# A minibinder for HxsD, mutation by mutation

Our target is HxsD, a His-Xaa-Ser system protein from Flavobacteriales. The site is a mostly helical surface that mixes hydrophobic patches with acidic and basic side chains.

Target sequence: MLKIKLKLNISNLNAVLHVLDSYDNEFKGDNFAFKAILSISDDLYSKLLRKAITERKNDKIFTISFKYHEAYALEAILRHFISNADEAYSDPYVKNTAHVIANKIHQEL

We start from a 64-residue minibinder, two helices joined by a loop: MTPAQRVERAELKAFLSISEFLREQLAKRAKRGSSLSPEEIEAGFDYIDEGIAKAKRLIREVES

This is the structural model for those sequences.
């Protein structure tokens, strides 16, 4: 099975976790696609938090491998965050990291 | 304070803000149930708290 590899540092990973938590908090309608992505997002969060714990003392770039559906869901969540982040509200670092990571994933899909 | 130190402080404060949010959200996930084990949740809190403590220490150093 083809794996999508993403290179990032611990600070980037914290920003991605922030996006996943923001997505988890969001109250949306009952769209089936949203519910499917939300279900994957909990597994993504657990996977990424486990990685953050493992790499917490690593101050360099490391690699996370994703299955295709994981990478697809993660890009969708990141782009949703980018599109819905209020200019006056959004943390510039989190928004910029979301852009960079989403683009990296897209290049690999 | 130098311009470089002001930038570093701003970055550390942003990291601290992100970490505080993550801590709140991990507590919420632990309460509602999660695929993370109790041990993994505790390690998650330790990870976040270590980062918060480090960021606060570095901010104090920049501001002194």
């Amino acid at each position: 099975m083809l794996k999508i590899k993403l290179k990032l540092n611990i600070s980037n990973l914290n920003a991605v976790l922030h996006v996943l938590d923001s997505y988890d908090n969001e109250f949306k309608g009952d769209n089936f696609a949203f519910k499917a992505i939300l279900s994957i997002s909990d597994d993504l969060y657990s996977k990424l938090l486990r990685k953050a714990i493992t790499e917490r003392k690593n101050d360099k770039i490391f690699t996370i491998s994703f299955k295709y559906h994981e990478a697809y869901a993660l890009e969708a969540i990141l782009r949703h965050f980018i599109s819905n982040a209020d200019e006056a509200y959004s943390d510039p670092y989190v928004k910029n990291t979301a852009h960079v990571i989403a683009n990296k994933i897209h290049q690999e899909l | 304070m130098t311009p470089a130190q002001r930038v570093e402080r701003a970055e550390l404060k942003a990291f601290l803000s992100i970490s505080e949010f993550l801590r709140e959200q991990l507590a919420k996930r632990a309460k509602r149930g999660s695929s993370l084990s109790p041990e993994e949740i505790e390690a998650g809190f330790d990870y976040i708290d270590e980062g918060i403590a480090k960021a606060k220490r570095l901010i104090r150093e920049v501001e002194s």

The binder's first helix runs past target Asn14, His18 and Asp21. Its loop meets target Ser46 and Arg50, and its second helix reaches target Ile53 and Arg56. Nobody has measured binding here; every structure and outcome is a computed prediction. Each mutant is built from, and compared with, the best binder so far, which we call the incumbent.

## Ile18→Arg + Ser35→Thr

With Ile18→Arg + Ser35→Thr, the mutant is predicted to bind far more weakly. In the incumbent, Ile18 on the first helix rests against target Asn14, His18 and Val94, while loop residue Ser35 hydrogen-bonds to target Ser46 and Arg50. The mutant cannot be placed reliably. Burying a charge may be the trouble, but we cannot separate the two mutations.

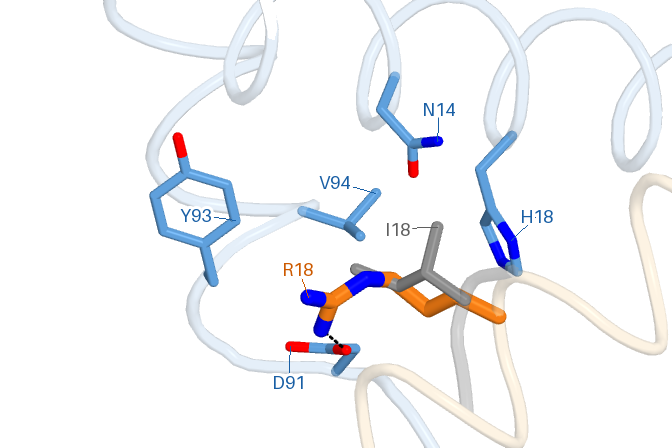
Ile18→Arg near target Asn14, His18 and Val94, with the old side chain gray, the new one orange and target residues blue. Dashes in these pictures mark polar contacts in a single prediction; the discussion ignores those that don't recur across predictions.

## Ala43→Tyr

Ala43→Tyr weakens predicted binding greatly. This second-helix alanine lies against target Ile53, and with tyrosine no dependable complex emerges. There is probably too little room for a ring.

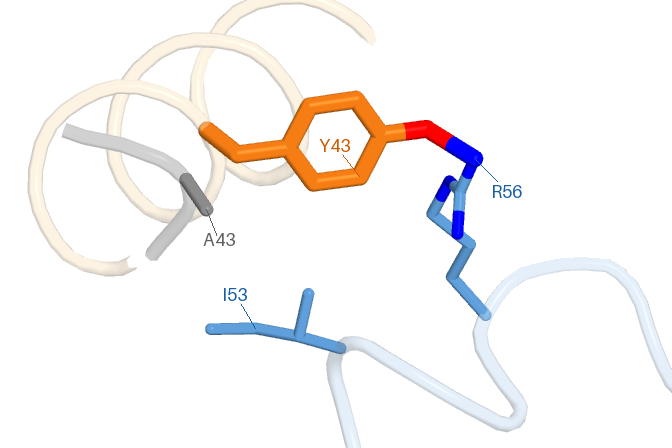
Ala43→Tyr beside target Ile53 and Arg56.

## Gln25→Lys

The Gln25→Lys mutant is expected to bind much more weakly. From the first helix, Gln25 touches target Asp21 and hydrogen-bonds to target Asn25. Lysine near an aspartate sounds attractive, yet the binder's placement becomes uncertain, and the contacts don't tell us why.

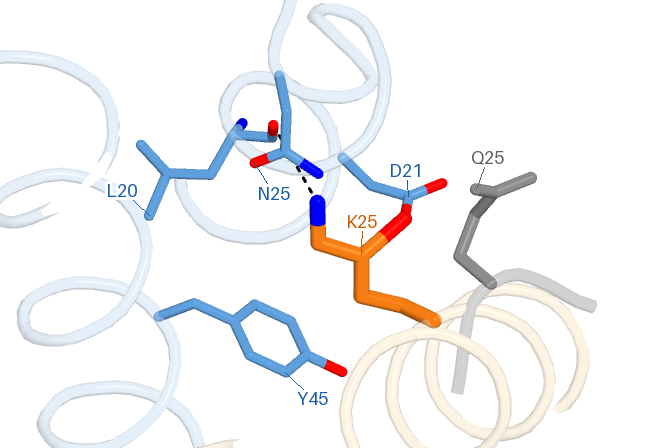
Gln25→Lys with target Asp21 and Asn25.

## Phe21→Met + Ile48→Phe

Phe21→Met + Ile48→Phe is predicted to bind far more tightly, and becomes the incumbent. On the first helix, Met21 keeps the contact with target His18 but gives up target Asp21. On the second, Phe48 reaches target Leu49, where isoleucine had no steady partner, and binder Tyr47 adds a contact with target Ile53. Extra hydrophobic packing is a plausible cause, though this pair alone cannot assign the credit.

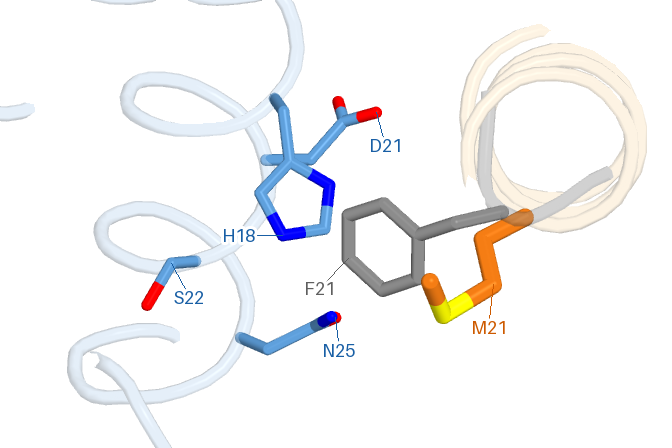
Phe21→Met near target His18 and Asp21.

## Leu26→Pro + Ser35→Met

For Leu26→Pro + Ser35→Met, computed binding is far weaker. Proline settles against target Leu49, which leucine only grazed, but Met35 loses the hydrogen bond to target Ser46. The first helix gains contacts with target Tyr93 while losing its hydrogen bond to target Asn25. Proline may distort that helix, the loop may lose an anchor, or both.

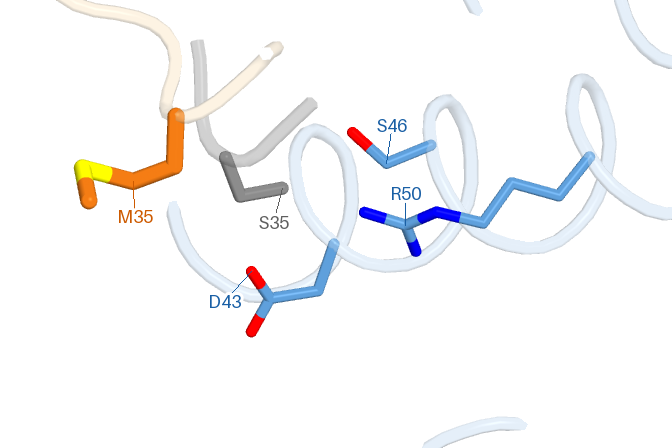
Ser35→Met with target Asp43, Ser46 and Arg50.

## Arg32→Leu + Tyr47→Asn

Arg32→Leu + Tyr47→Asn brings a large drop in predicted affinity, with no trustworthy arrangement of the two chains. Leucine cannot keep Arg32's salt bridge from the first helix to target Asp24. Asparagine is probably too small to replace Tyr47, which spans target Ile10, Ala52, Ile53 and Arg56 and hydrogen-bonds to target Asn14.

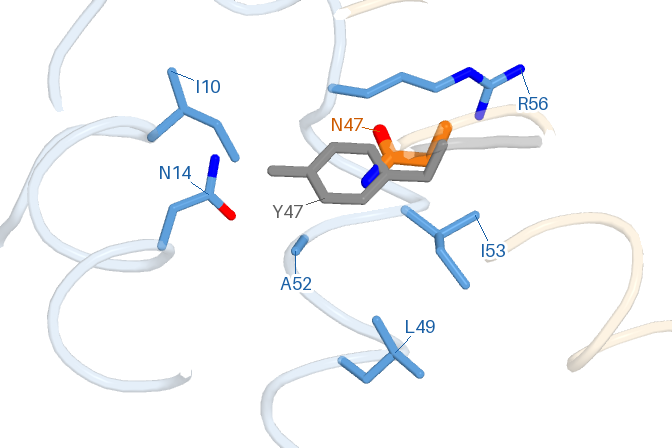
Tyr47→Asn among target Ile10, Asn14, Ile53 and Arg56.

## Arg29→Met + Glu40→Asp

Carrying Arg29→Met + Glu40→Asp, the binder is predicted to bind much more weakly. Arg29, on the first helix, forms salt bridges with target Asp21 and Asp42; Glu40, on the second, pairs with target Arg50. The new contacts are unresolved, but removing one charge and shortening the reach of another could break both links.

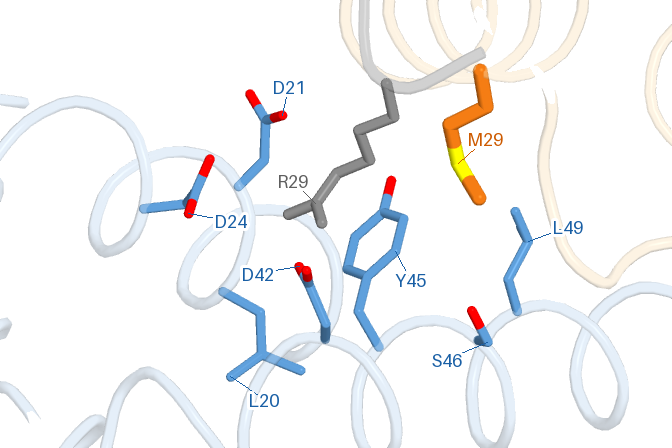
Arg29→Met near target Asp21, Asp42 and Tyr45.

## Arg6→Glu

Arg6→Glu leaves predicted binding about the same, so the incumbent stays. Neither side chain has a lasting target contact from this early part of the first helix, which is presumably why reversing the charge matters so little.

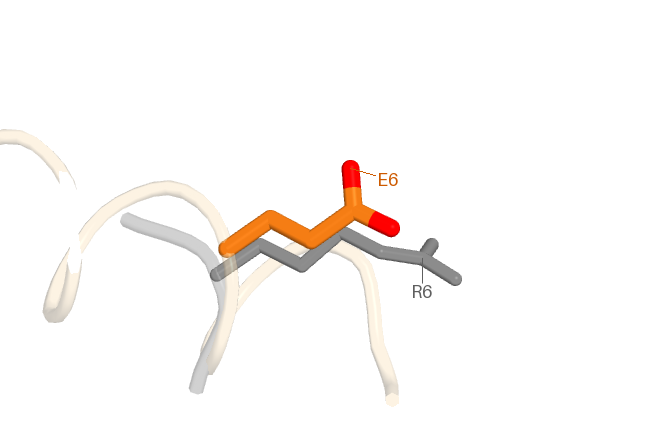
Arg6→Glu, with no target residue close enough to draw.

## Met21→Phe

With Met21→Phe, the mutant is predicted to bind more tightly and takes over as incumbent. The ring touches target Asp21 again as well as His18, suggesting that a broad, flat side chain fits better. Binder Ser35 gains a backbone hydrogen bond to target Asp42 and binder Tyr47 reaches target Leu49, although contacts with target Asp24 and Asn25 lapse.

This design differs from the start only by Ile48→Phe, so we can now credit that mutation with the earlier gain.

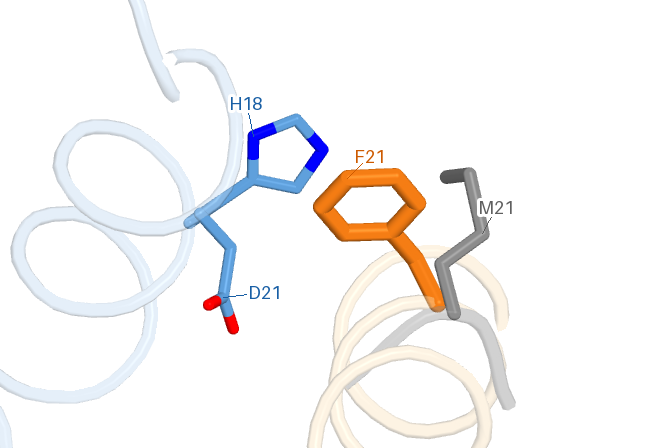
Met21→Phe beside target His18 and Asp21.

## Ser34→Thr

Ser34→Thr makes no real difference to computed affinity and is not kept. The loop serine only brushes target Asp42 and Ser46, whereas threonine hydrogen-bonds to that aspartate, and binder Leu26 closes onto target Leu49. Added contacts need not mean tighter predicted binding.

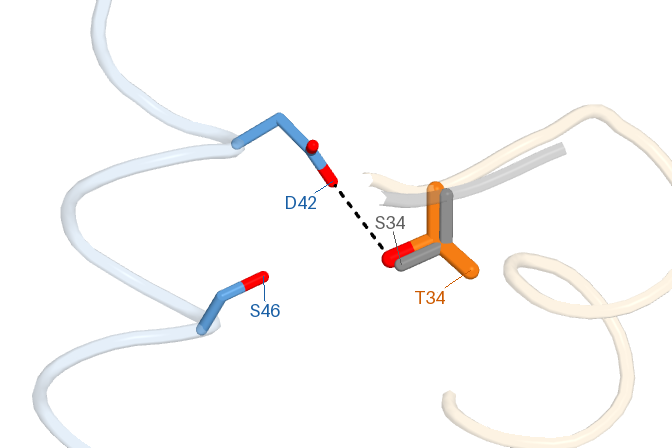
Ser34→Thr with target Asp42 and Ser46.

## Glu8→Arg + Leu22→Phe

The Glu8→Arg + Leu22→Phe mutant is modelled as binding far more weakly, and finds no convincing position. Both sites lie on the first helix. Glu8 has no regular target partner, but Leu22 nestles among target Asn14, Leu17 and His18, so crowding there is the likelier, though unisolated, cause.

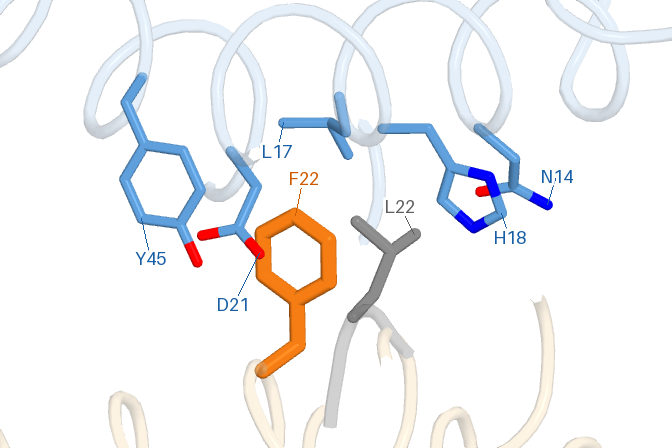
Leu22→Phe among target Asn14, Leu17 and His18.

## Ser35→Arg + Gly44→Met

After Ser35→Arg + Gly44→Met, predicted binding falls steeply and the docking is unreliable. Through its backbone and side chain, Ser35 hydrogen-bonds to target Asp42, Ser46 and Arg50. Gly44, on the second helix, skims target Leu49 and Ile53. A long side chain at either spot could push the proteins apart.

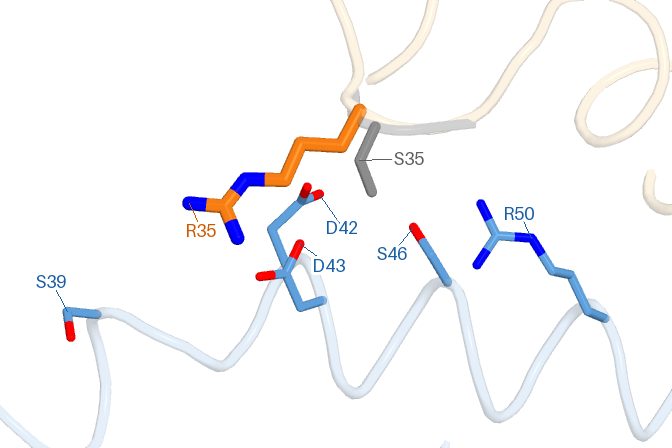
Ser35→Arg laid onto the earlier design's pose, near target Asp42, Ser46 and Arg50.

## Leu36→Arg + Gly44→Phe

Leu36→Arg + Gly44→Phe is predicted to bind far more weakly. Loop residue Leu36 leans on target Ser46 and Arg50, so arginine there could meet charge repulsion, while a ring replacing Gly44 could clash. Without a credible structure for the complex, both remain guesses.

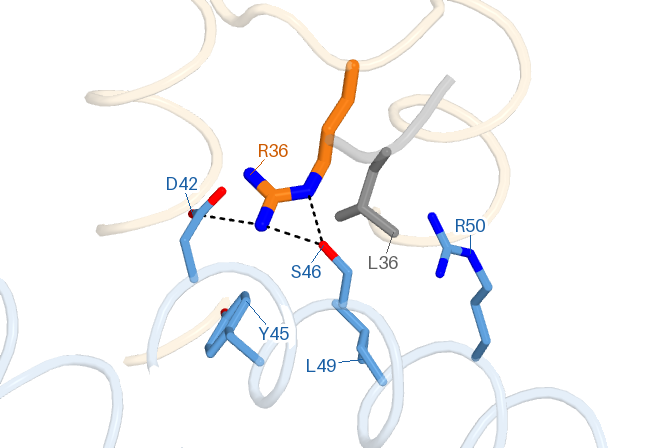
Leu36→Arg beside target Ser46, Leu49 and Arg50.

## Arg32→Tyr + Phe48→Thr

Combining Arg32→Tyr + Phe48→Thr gives much weaker expected binding and no settled geometry. By now binder Arg32 only just reaches target Asn25, while Phe48 sits against target Leu49. Given what that ring contributes, we suspect its loss, although Tyr32 may share the blame.

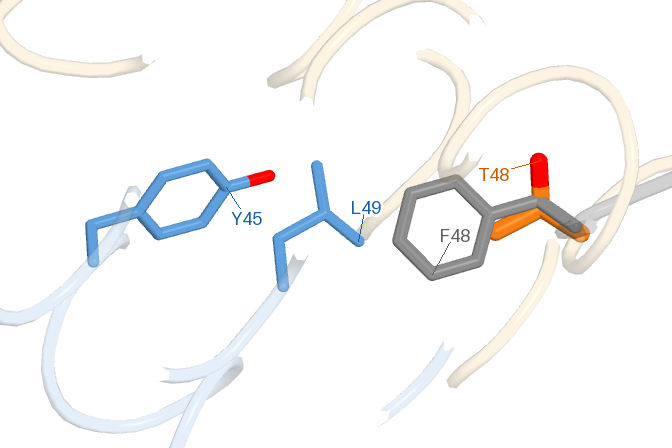
Phe48→Thr laid onto the earlier design's pose, near target Tyr45 and Leu49.

## Ala14→Thr + Glu24→Val

The Ala14→Thr + Glu24→Val mutant is predicted to bind more tightly, and we carry both first-helix mutations forward. Thr14 meets target Tyr93, where alanine made no consistent contact. Binder position 24 engages the target neither before nor after, and binder Tyr47 stops packing against target Asn14 but keeps its hydrogen bond. The threonine contact may explain the gain, but neither mutation is tested alone.

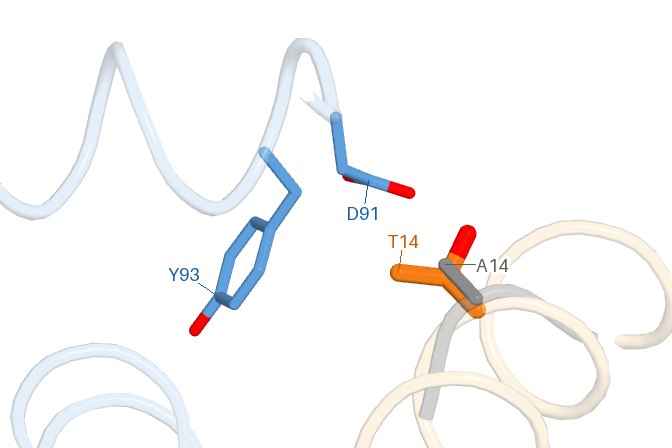
Ala14→Thr near target Asp91 and Tyr93.

## Leu22→Ile

Leu22→Ile sharply lowers predicted affinity. Isoleucine still touches target Leu17 and His18 but misses target Asn14. On the other helix, binder Tyr47 loses target Ile10, and binder Glu50 loses its salt bridge to target Arg56. The two side chains are the same size, so shape seems to matter: branching nearer the backbone may alter how the whole binder sits.

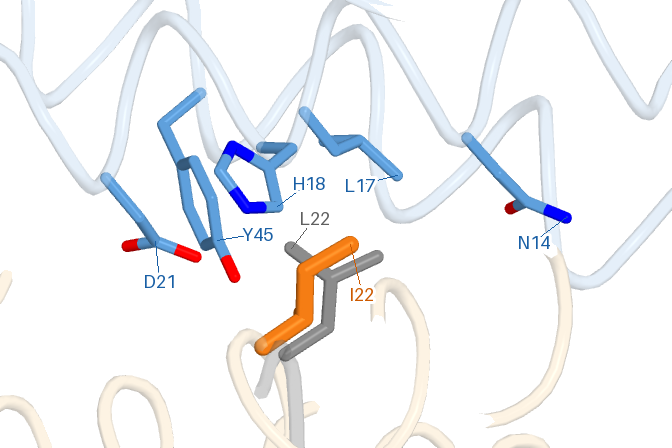
Leu22→Ile among target Asn14, Leu17 and His18.

## Tyr47→Phe

With Tyr47→Phe, the binder is predicted to bind more weakly. The ring contacts target Ile10, Asn14, Ala52 and Arg56, but the hydrogen bond to that asparagine is gone, as is packing against target Leu49 and Ile53. The hydroxyl probably supplies a polar link and helps position the ring.

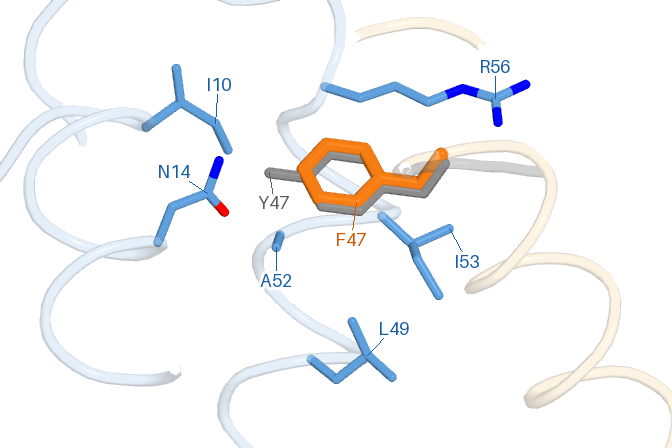
Tyr47→Phe with target Ile10, Asn14, Ala52 and Arg56.

## Arg29→Leu + Leu36→Gln

For Arg29→Leu + Leu36→Gln, the prediction is much weaker binding, with no well-defined complex. Leucine cannot reproduce Arg29's salt bridges to target Asp21 and Asp42, and polar glutamine may cover target Ser46 and Arg50 less well than Leu36. Either could be responsible.

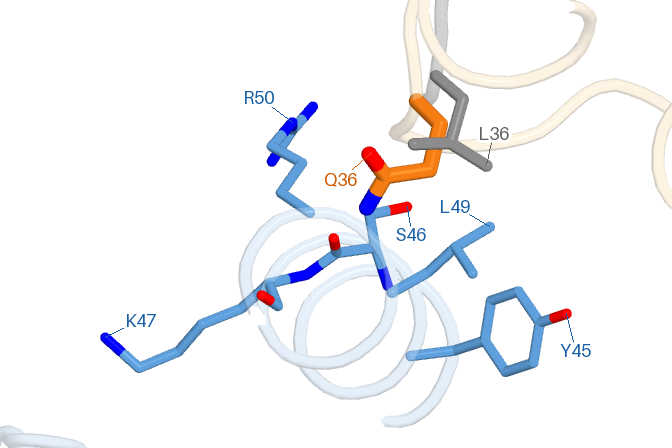
Leu36→Gln laid onto the earlier design's pose, near target Ser46 and Arg50.

## Gln25→His

Gln25→His is predicted to bind about as tightly as the incumbent, which stays. Histidine keeps glutamine's contact with target Asp21 and adds hydrogen bonds to that residue's backbone and to target Asp24. Binder Arg32 gains a salt bridge to target Asp24, while binder Glu50 loses its bridge to target Arg56. Perhaps these changes cancel.

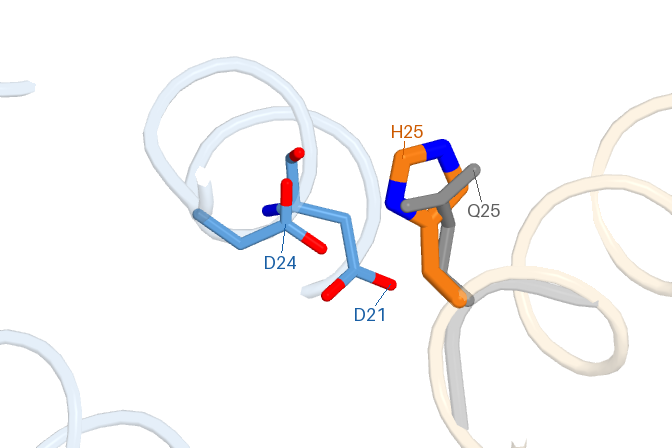
Gln25→His beside target Asp21 and Asp24.

## Ala14→Thr + Glu24→Val + Ile48→Phe

The best design overall carries these three mutations. It is predicted to bind far more tightly than the start, through a confidently modelled interface.

Final sequence: MTPAQRVERAELKTFLSISEFLRVQLAKRAKRGSSLSPEEIEAGFDYFDEGIAKAKRLIREVES

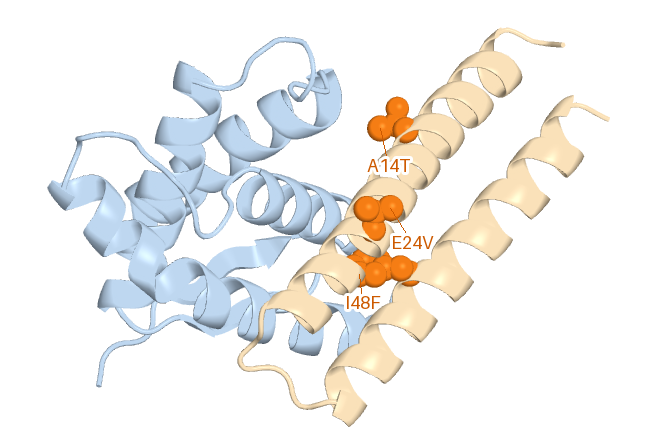
The whole final complex, with the target pale blue, the binder pale orange and side chains that differ from the start as orange spheres.

So what does HxsD want from a binder? Along the first helix, the predictions favor well-fitted hydrophobic side chains, Ile18, Phe21 and specifically leucine at 22, around target His18. They also favor glutamine or histidine over lysine at binder position 25, and Arg29 bridging target Asp21 and Asp42. Binder Thr14, against target Tyr93, is favored in company with Val24.

In the loop, the favored designs keep a small hydrogen-bonding Ser35 and a nonpolar Leu36, with nearby Glu40 paired to target Arg50. On the second helix, the clearest preferences are aromatic: Phe48 against target Leu49, and Tyr47 with its hydroxyl for target Asn14.

The predictions argue against bulk at binder position 43. Less certainly, because those mutations come in pairs, they also discourage bulk at 44, proline within the first helix, and charges in place of the interface's hydrophobic side chains.